The target is a PadR family transcriptional regulator from Bacillota.

Target sequence: MFDAAFKLLNLFSQVGEIHGRKKLQKMVHLLKKGGVAFPFKYEYHHYGPYSAQLQSEINSLVYNGFLAEKKENDTYVYSLTDQGRRFKEKLAECLHYQFEIKKTLVNLLAEKNSQFLEMVSTFAFLIDAGYDAAAAKEKCLELKPHLQKHIDEAIAFYEKNFLQ

Starting minibinder sequence: MTEKEELKYAERAFIRLPKKVVGIDNPEFTQKFRDFFREFPGYLKEHVLRDFSDEYREVVREES

Predicted complex (target, then binder):
């Protein structure tokens, strides 16, 4: 019931701010790919991998005052509120929720810009859908031609951080 | 049903969750859950009504 809320509030307590709805979507997608047990289903949207469940949970957390949403330069910035911090603490105390993300992975993703993460996320999604690496690369360039400058670095990043 | 009554019944349903969900039946956990509910009453009421509706209806049935 509160698992999605707890995990998101924990993410925000570790990262502080997330700049942009697209970046938020791609970070959570890649954290899930990296083994973080987020309960969000991802489907391919015409803006790339997207979870409506994640967006719905974020909207609920903002509405209830657990996250702040503010507009900066035509993008939305999300951060943890004092109420969100207290609610997270109560979930841990009363319902024994435990959740921790390795800070190294969170920090690694947080430092990347949204366009880079979009390419990594798209490549990761195609691999999960059954494409081999060469086919996934070709499909990424077809789907995201405007991001082609990121493709080689995005694949290297994926292979370094998400292959077993 | 008034909003005040709805909140009361939702709180009673919420404080039963330790026994139902984790099998813990002691006054310390009941008080912890009551205090938790009272700190976030609007949010937790809506979750009880949506996600624990059977528990809520059982409380309403017992109290009416």

All structures and binding outcomes described here are predictions from a computer model's assessment of the interface, and none is measured.

The first candidate carries F52Y, and its predicted affinity is about the same as that of the starting design. Binder residue 52 lies in a loop and rests against the target's Met1 as either phenylalanine or tyrosine, so the added hydroxyl appears to matter little. The starting design remains the reference, meaning the best design so far, on which each new candidate is built and against which it is judged.

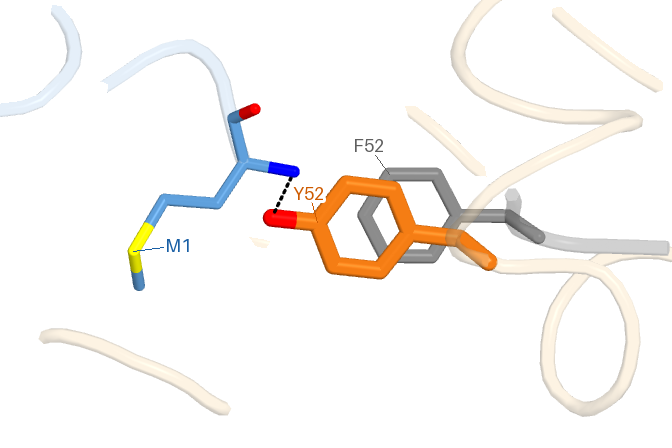
F52Y beside the target's Met1, with the old side chain in gray, the new one in orange and the target in blue. Throughout, dashed lines are the polar contacts of just the one model drawn; some don't hold up in repeat predictions, and the text doesn't count them.

When K32E and F40L are made together, predicted affinity falls sharply. In the reference, Lys32 on the binder's second helix only grazes the target's Glu93 and Cys94, whereas the loop residue Phe40 lies against the target's Phe66, Arg86, Phe87 and Lys90. The candidate cannot be placed reliably on the target. Leucine may cover this broad patch less well than a ring does, although the charge reversal at position 32 could also contribute.

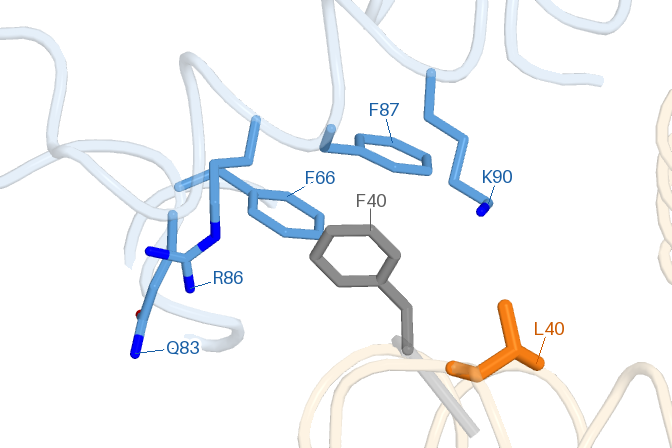
F40L among the target's Phe66, Gln83, Arg86, Phe87 and Lys90.

Predicted affinity decreases with the pair K32Y and E39Q. Glu39, on the binder's second helix, forms a salt bridge with the target's Arg86 in the reference, and glutamine keeps its approximate shape while removing its charge. That loss is a plausible cause, but the candidate's binding mode is uncertain and the effect of the tyrosine cannot be separated out.

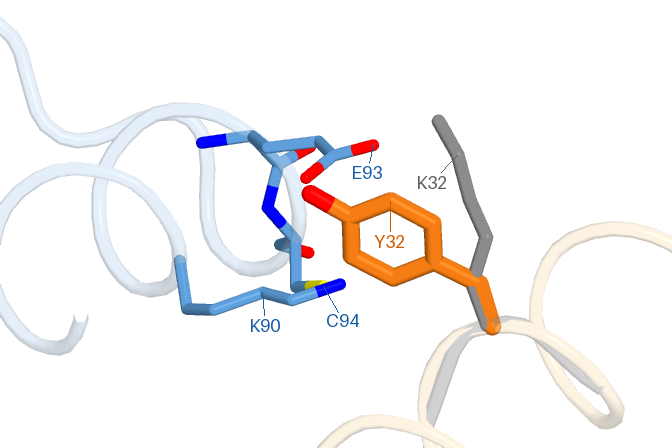
K32Y, superimposed on the reference pose, near the target's Lys90, Glu93 and Cys94.

Combining E39Y with F40V produces a large decrease in predicted affinity. Tyrosine cannot supply the charge that pairs with the target's Arg86, and valine offers much less surface than phenylalanine to the target's Phe66 and Phe87. No dependable complex is modelled, and either loss, or both, could be responsible.

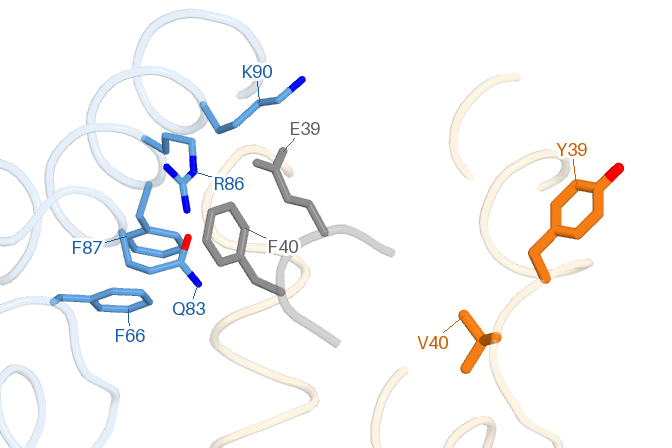
F40V and E39Y, overlaid on the reference pose, with the target's Phe66, Gln83, Arg86, Phe87 and Lys90.

For the candidate bearing F36L and H47I, predicted affinity falls steeply. In the reference, Phe36 projects from the binder's second helix into a largely nonpolar surface formed by Phe87, Lys90, Leu91 and Cys94 on a target helix. His47, on the binder's third helix, touches the target's Phe2. The new contacts cannot be assigned with confidence, but the more extensive packing of Phe36 makes its replacement the likelier cause.

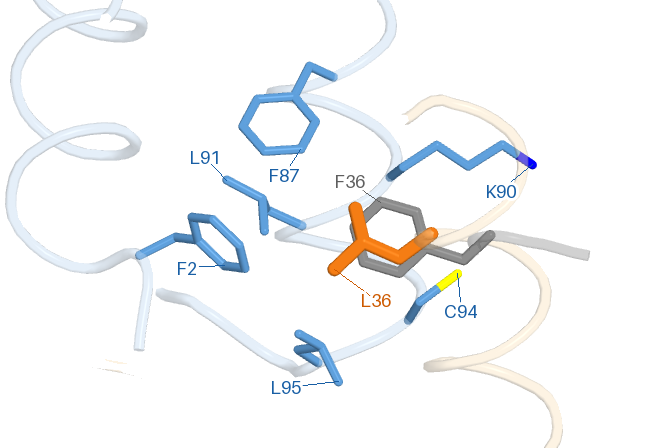
F36L with the target's Phe2, Phe87, Lys90, Leu91, Cys94 and Leu95.

With K32W and Y43V, predicted affinity decreases. Tyr43, on the binder's third helix, contacts the target's Phe2, Asn64, Phe66 and Phe87, a spread that valine is probably too short to span. Tryptophan meanwhile adds bulk at the edge of the interface. The model settles on no clear arrangement, leaving the share of each mutation unknown.

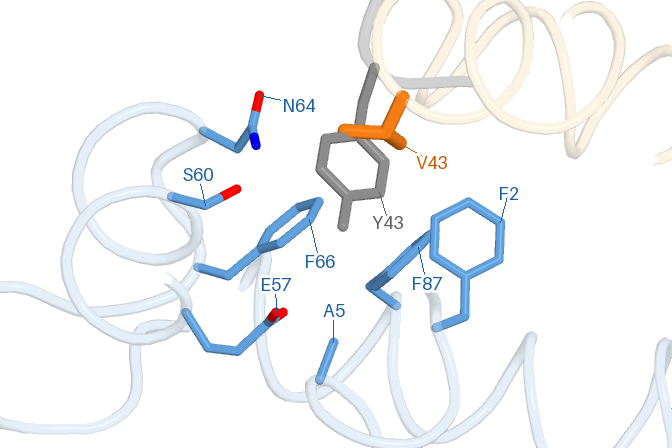
Y43V and the surrounding target residues, including Phe2, Asn64, Phe66 and Phe87.

The single mutation D51W makes predicted affinity fall. Asp51, on the binder's third helix, lies against the target's Met1. A large aromatic group might seem a good partner for methionine, yet this candidate has no well-defined bound position. The site may be too exposed or too cramped for tryptophan, though the contacts do not establish why.

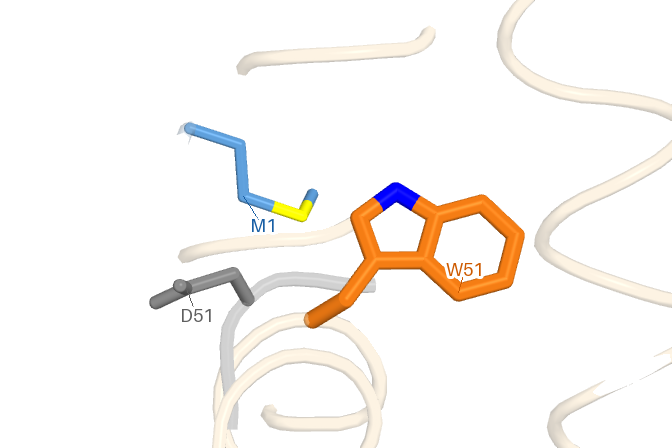
D51W next to the target's Met1.

E39R paired with Y43S brings a pronounced fall in predicted affinity. Arginine would place a positive charge opposite the target's Arg86, turning an attraction into a likely repulsion, while serine removes the ring that reaches the target's Phe2, Phe66 and Phe87. Both explanations are inferred from the reference, since the candidate's own placement is unreliable. None of the mutations up to this point is kept.

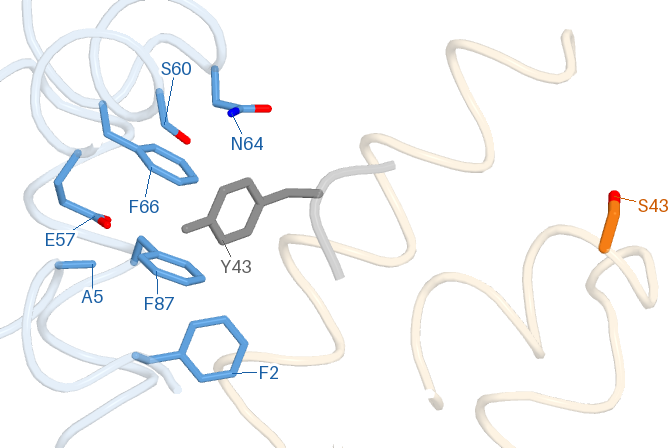
Y43S, superimposed on the reference pose, with target residues including Phe2, Asn64, Phe66 and Phe87.

With V21E, predicted affinity rises. Position 21 lies on the binder's first helix, and neither valine nor glutamate makes a persistent target contact there. Elsewhere, the binder's Phe40 loses its packing against the target's Lys90. The contacts therefore do not explain the gain. This candidate becomes the reference.

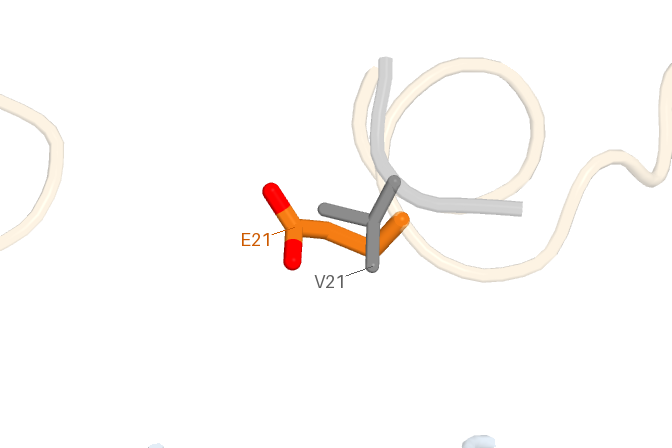
V21E, with no target residue near enough to be drawn.

Introducing E39P causes predicted affinity to fall heavily. In the reference, the binder's Glu39 both lies against the target's Arg86 and pairs with its charge. Proline removes the carboxylate and, lacking a backbone amide hydrogen, may also distort the second helix. No trustworthy bound structure emerges, and the mutation is dropped.

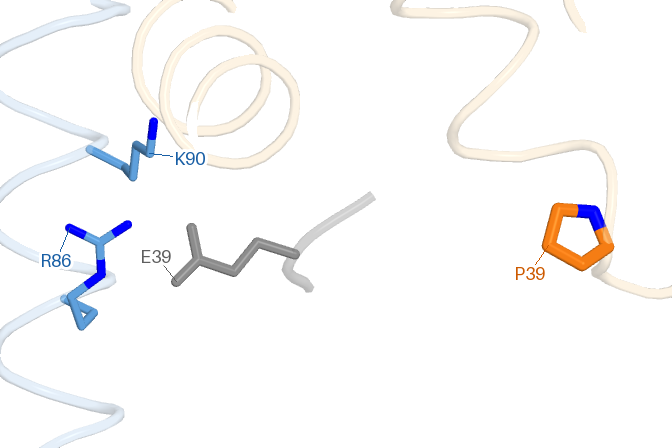
E39P, overlaid on the reference pose, beside the target's Arg86 and Lys90.

Introducing P18S causes predicted affinity to increase greatly. Pro18, on the binder's first helix, has no lasting contact with the target, and serine only brushes the target's Met1 and Leu95. The larger changes involve its neighbors along the helix: Phe14 now packs against the target's Phe2, and Glu21 both hydrogen-bonds to the target's Tyr97 and lies against it. The binder's Phe40 gives up a contact with the target's Gln83. Removing proline plausibly lets the first helix take a more regular shape and present these side chains to the target. The new reference carries both P18S and V21E.

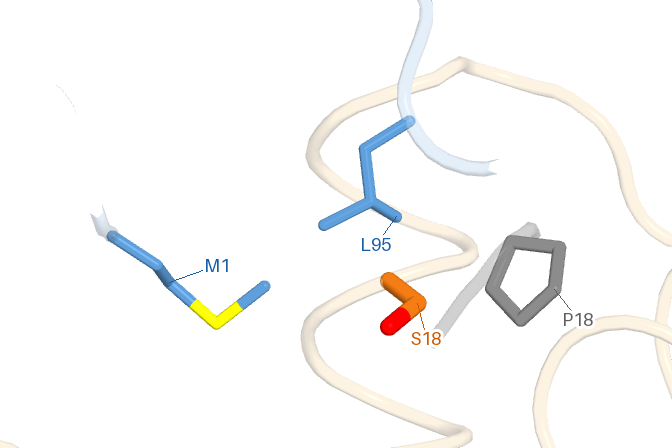
P18S with the target's Met1 and Leu95.

H47V leaves predicted affinity essentially unchanged. The binder's His47 hydrogen-bonds to the backbone of the target's Met1 and touches the adjacent Phe2, while valine retains only the contact with Phe2. This suggests that the hydrogen bond adds little, or that nonpolar packing makes up for it. The reference keeps histidine.

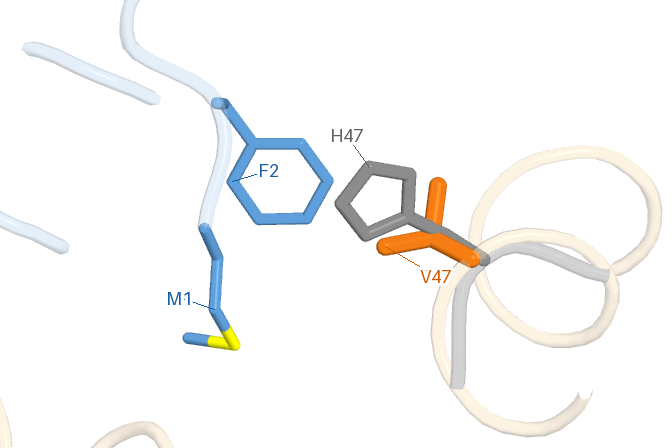
H47V beside the target's Met1 and Phe2.

When F40W and Y43T are made together, predicted affinity increases. Trp40 preserves the binder loop's contacts with the target's Phe66, Arg86 and Phe87, regains Lys90 and adds a hydrogen bond to Gln83. Its indole offers both a wider face and a hydrogen-bond donor, which seems to suit this mixed aromatic and polar patch. The binder's Thr43 no longer reaches the target's Phe2 or Phe87, but stays against Asn64 and Phe66 and now hydrogen-bonds to Asn64. The binder's Phe14 also gains a contact with the target's Met1. Neither mutation is tested alone, so the credit belongs to the pair, and both pass into the reference.

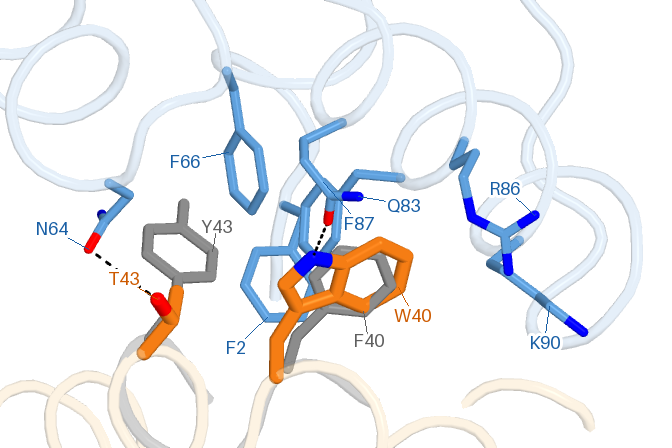
F40W and Y43T with the target's Phe2, Asn64, Phe66, Gln83, Arg86, Phe87 and Lys90.

F36Q results in a large fall in predicted affinity. In this reference, the binder's Phe36 is seated against the target's Phe87, Lys90, Leu91, Cys94 and Leu95. The candidate has no reliable bound arrangement, but a polar amide would be expected to fit poorly in such hydrophobic surroundings. As a single mutation, it points directly to the importance of position 36.

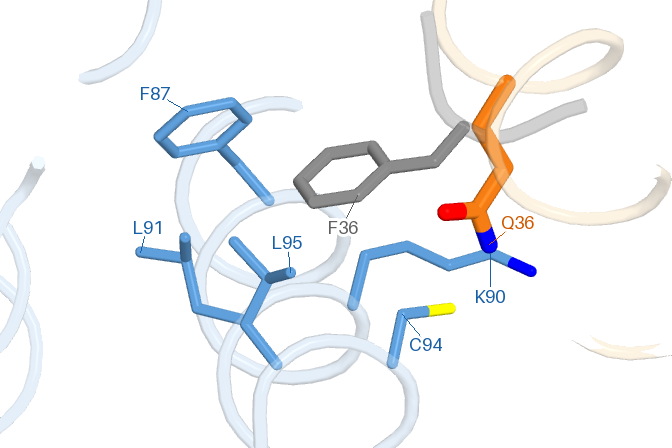
F36Q, superimposed on the reference pose, among the target's Phe87, Lys90, Leu91, Cys94 and Leu95.

In the E39F candidate, predicted affinity decreases markedly. The salt bridge to the target's Arg86 disappears, and the new ring lies against the target's Lys90 instead. The binder's Glu21 also picks up a contact with the target's Met1. The added packing apparently cannot replace the charge pair, a reading consistent with the decline of every other candidate that removes Glu39.

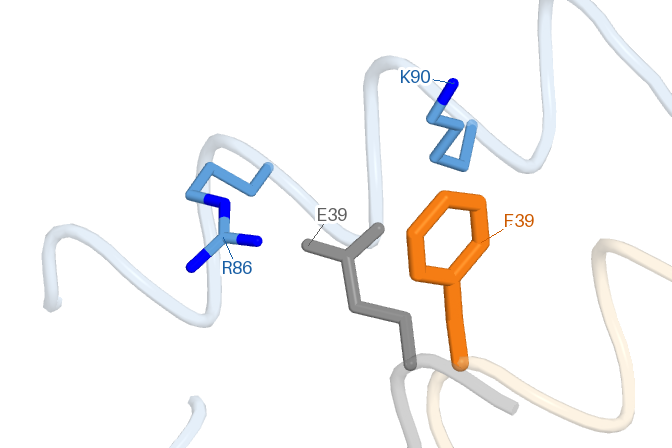
E39F near the target's Arg86 and Lys90.

With W40N, predicted affinity falls far below that of the reference. Asparagine can form hydrogen bonds, as the binder's Trp40 does with the target's Gln83, but it lacks the broad surface that meets the target's Phe66, Arg86, Phe87 and Lys90. Although the candidate's contacts are unresolved, the result suggests that a polar group alone is insufficient here.

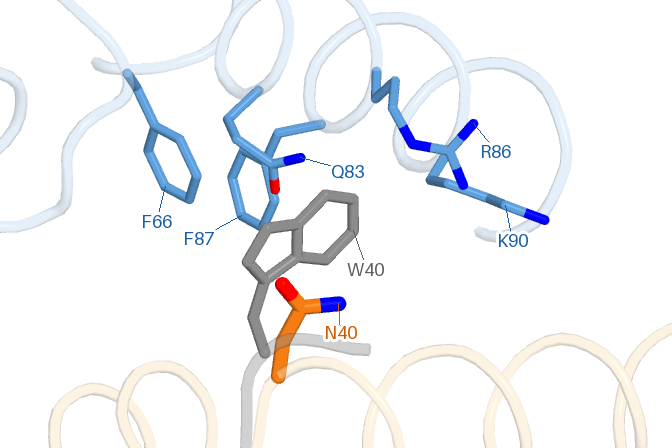
W40N, overlaid on the reference pose, with the target's Phe66, Gln83, Arg86, Phe87 and Lys90.

The combination of F36L and W40D gives a steep decrease in predicted affinity. It removes two binder rings that share the target's Phe87 and Lys90, and the model finds no convincing complex. Aspartate could in principle pair with the target's Arg86, but any such benefit appears too small to offset the lost packing.

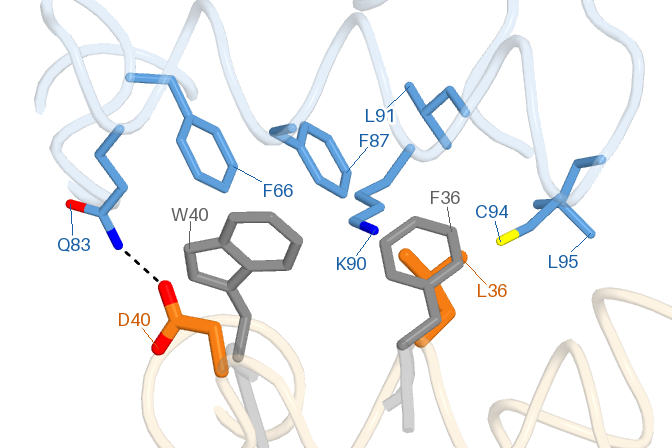
F36L and W40D with the target's Phe66, Gln83, Phe87, Lys90, Leu91, Cys94 and Leu95.

For F36M, predicted affinity falls sharply. Methionine still reaches the target's Phe87, Lys90, Leu91 and Leu95, losing only Cys94. Hydrophobic character and a similar set of neighbors thus seem inadequate, perhaps because a flexible chain cannot fill the site as a flat, rigid ring does.

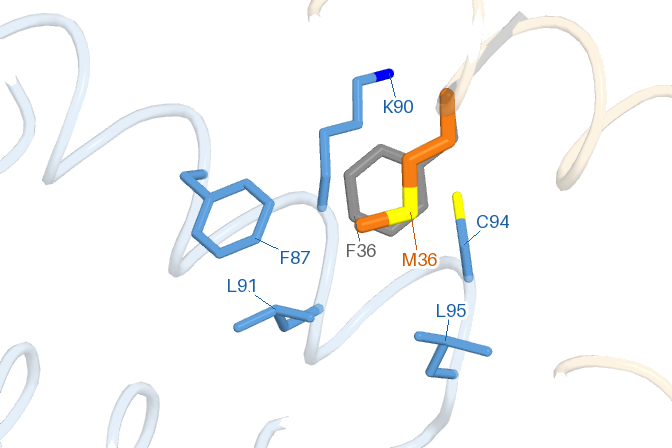
F36M among the target's Phe87, Lys90, Leu91, Cys94 and Leu95.

Pairing F36L with F52L leads to a large decrease in predicted affinity. Leucine replaces both the binder ring set against the target helix and the one touching the target's Met1, and the resulting binding mode is uncertain. The other results at position 36 make F36L the stronger suspect, although a contribution from F52L cannot be excluded. The reference is unchanged.

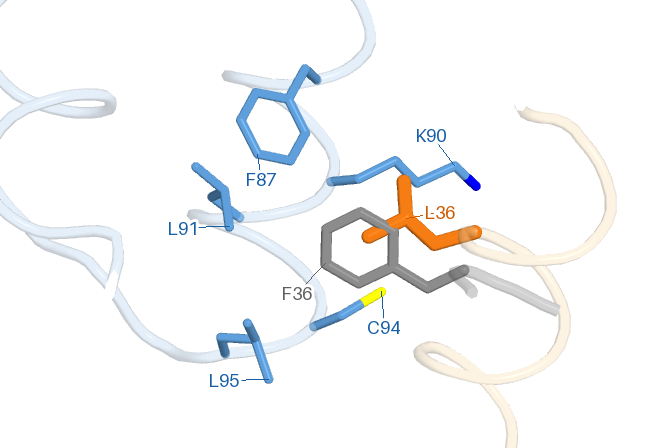
F36L with the target's Phe87, Lys90, Leu91, Cys94 and Leu95.

The best design of the series carries P18S, V21E, F40W and Y43T. Its predicted affinity is far higher than that of the starting design, and its interface is modelled with confidence.

Its sequence is: MTEKEELKYAERAFIRLSKKEVGIDNPEFTQKFRDFFREWPGTLKEHVLRDFSDEYREVVREES

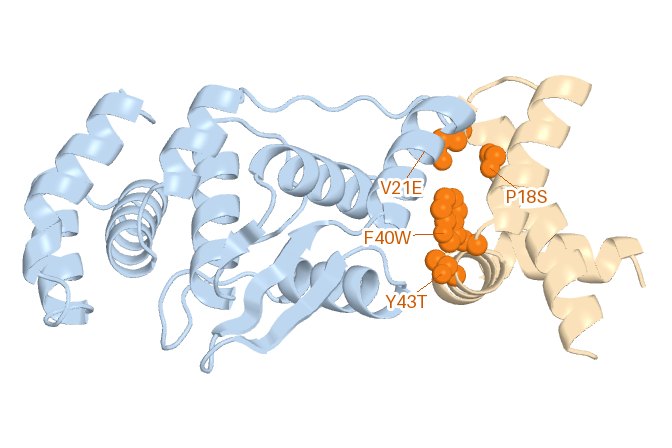
The whole final complex, with the target in pale blue, the binder in pale orange and the side chains changed by P18S, V21E, F40W and Y43T as orange spheres.

Against this target, the predictions favor a binder built around two aromatic side chains and an acid. Position 36 is best served by phenylalanine, set against the target's Phe87, Lys90, Leu91, Cys94 and Leu95. Position 39 favors glutamate, which pairs with the target's Arg86. Position 40 favors a large ring over the target's Phe66 and Phe87, and the best combination tested places tryptophan there with threonine at position 43, adding hydrogen bonds to the target's Gln83 and Asn64, respectively.

Around this core, the predictions prefer serine to proline at binder position 18 and glutamate to valine at position 21, with the first helix engaging the target's Met1, Phe2 and Tyr97. The binder's periphery allows some latitude, accepting valine at position 47 or tyrosine at position 52, though tryptophan at position 51 is disfavored. The changes most costly to predicted affinity, and so the ones to avoid, are replacing the ring at position 36 or 40 with an aliphatic or polar side chain and giving up the negative charge at position 39.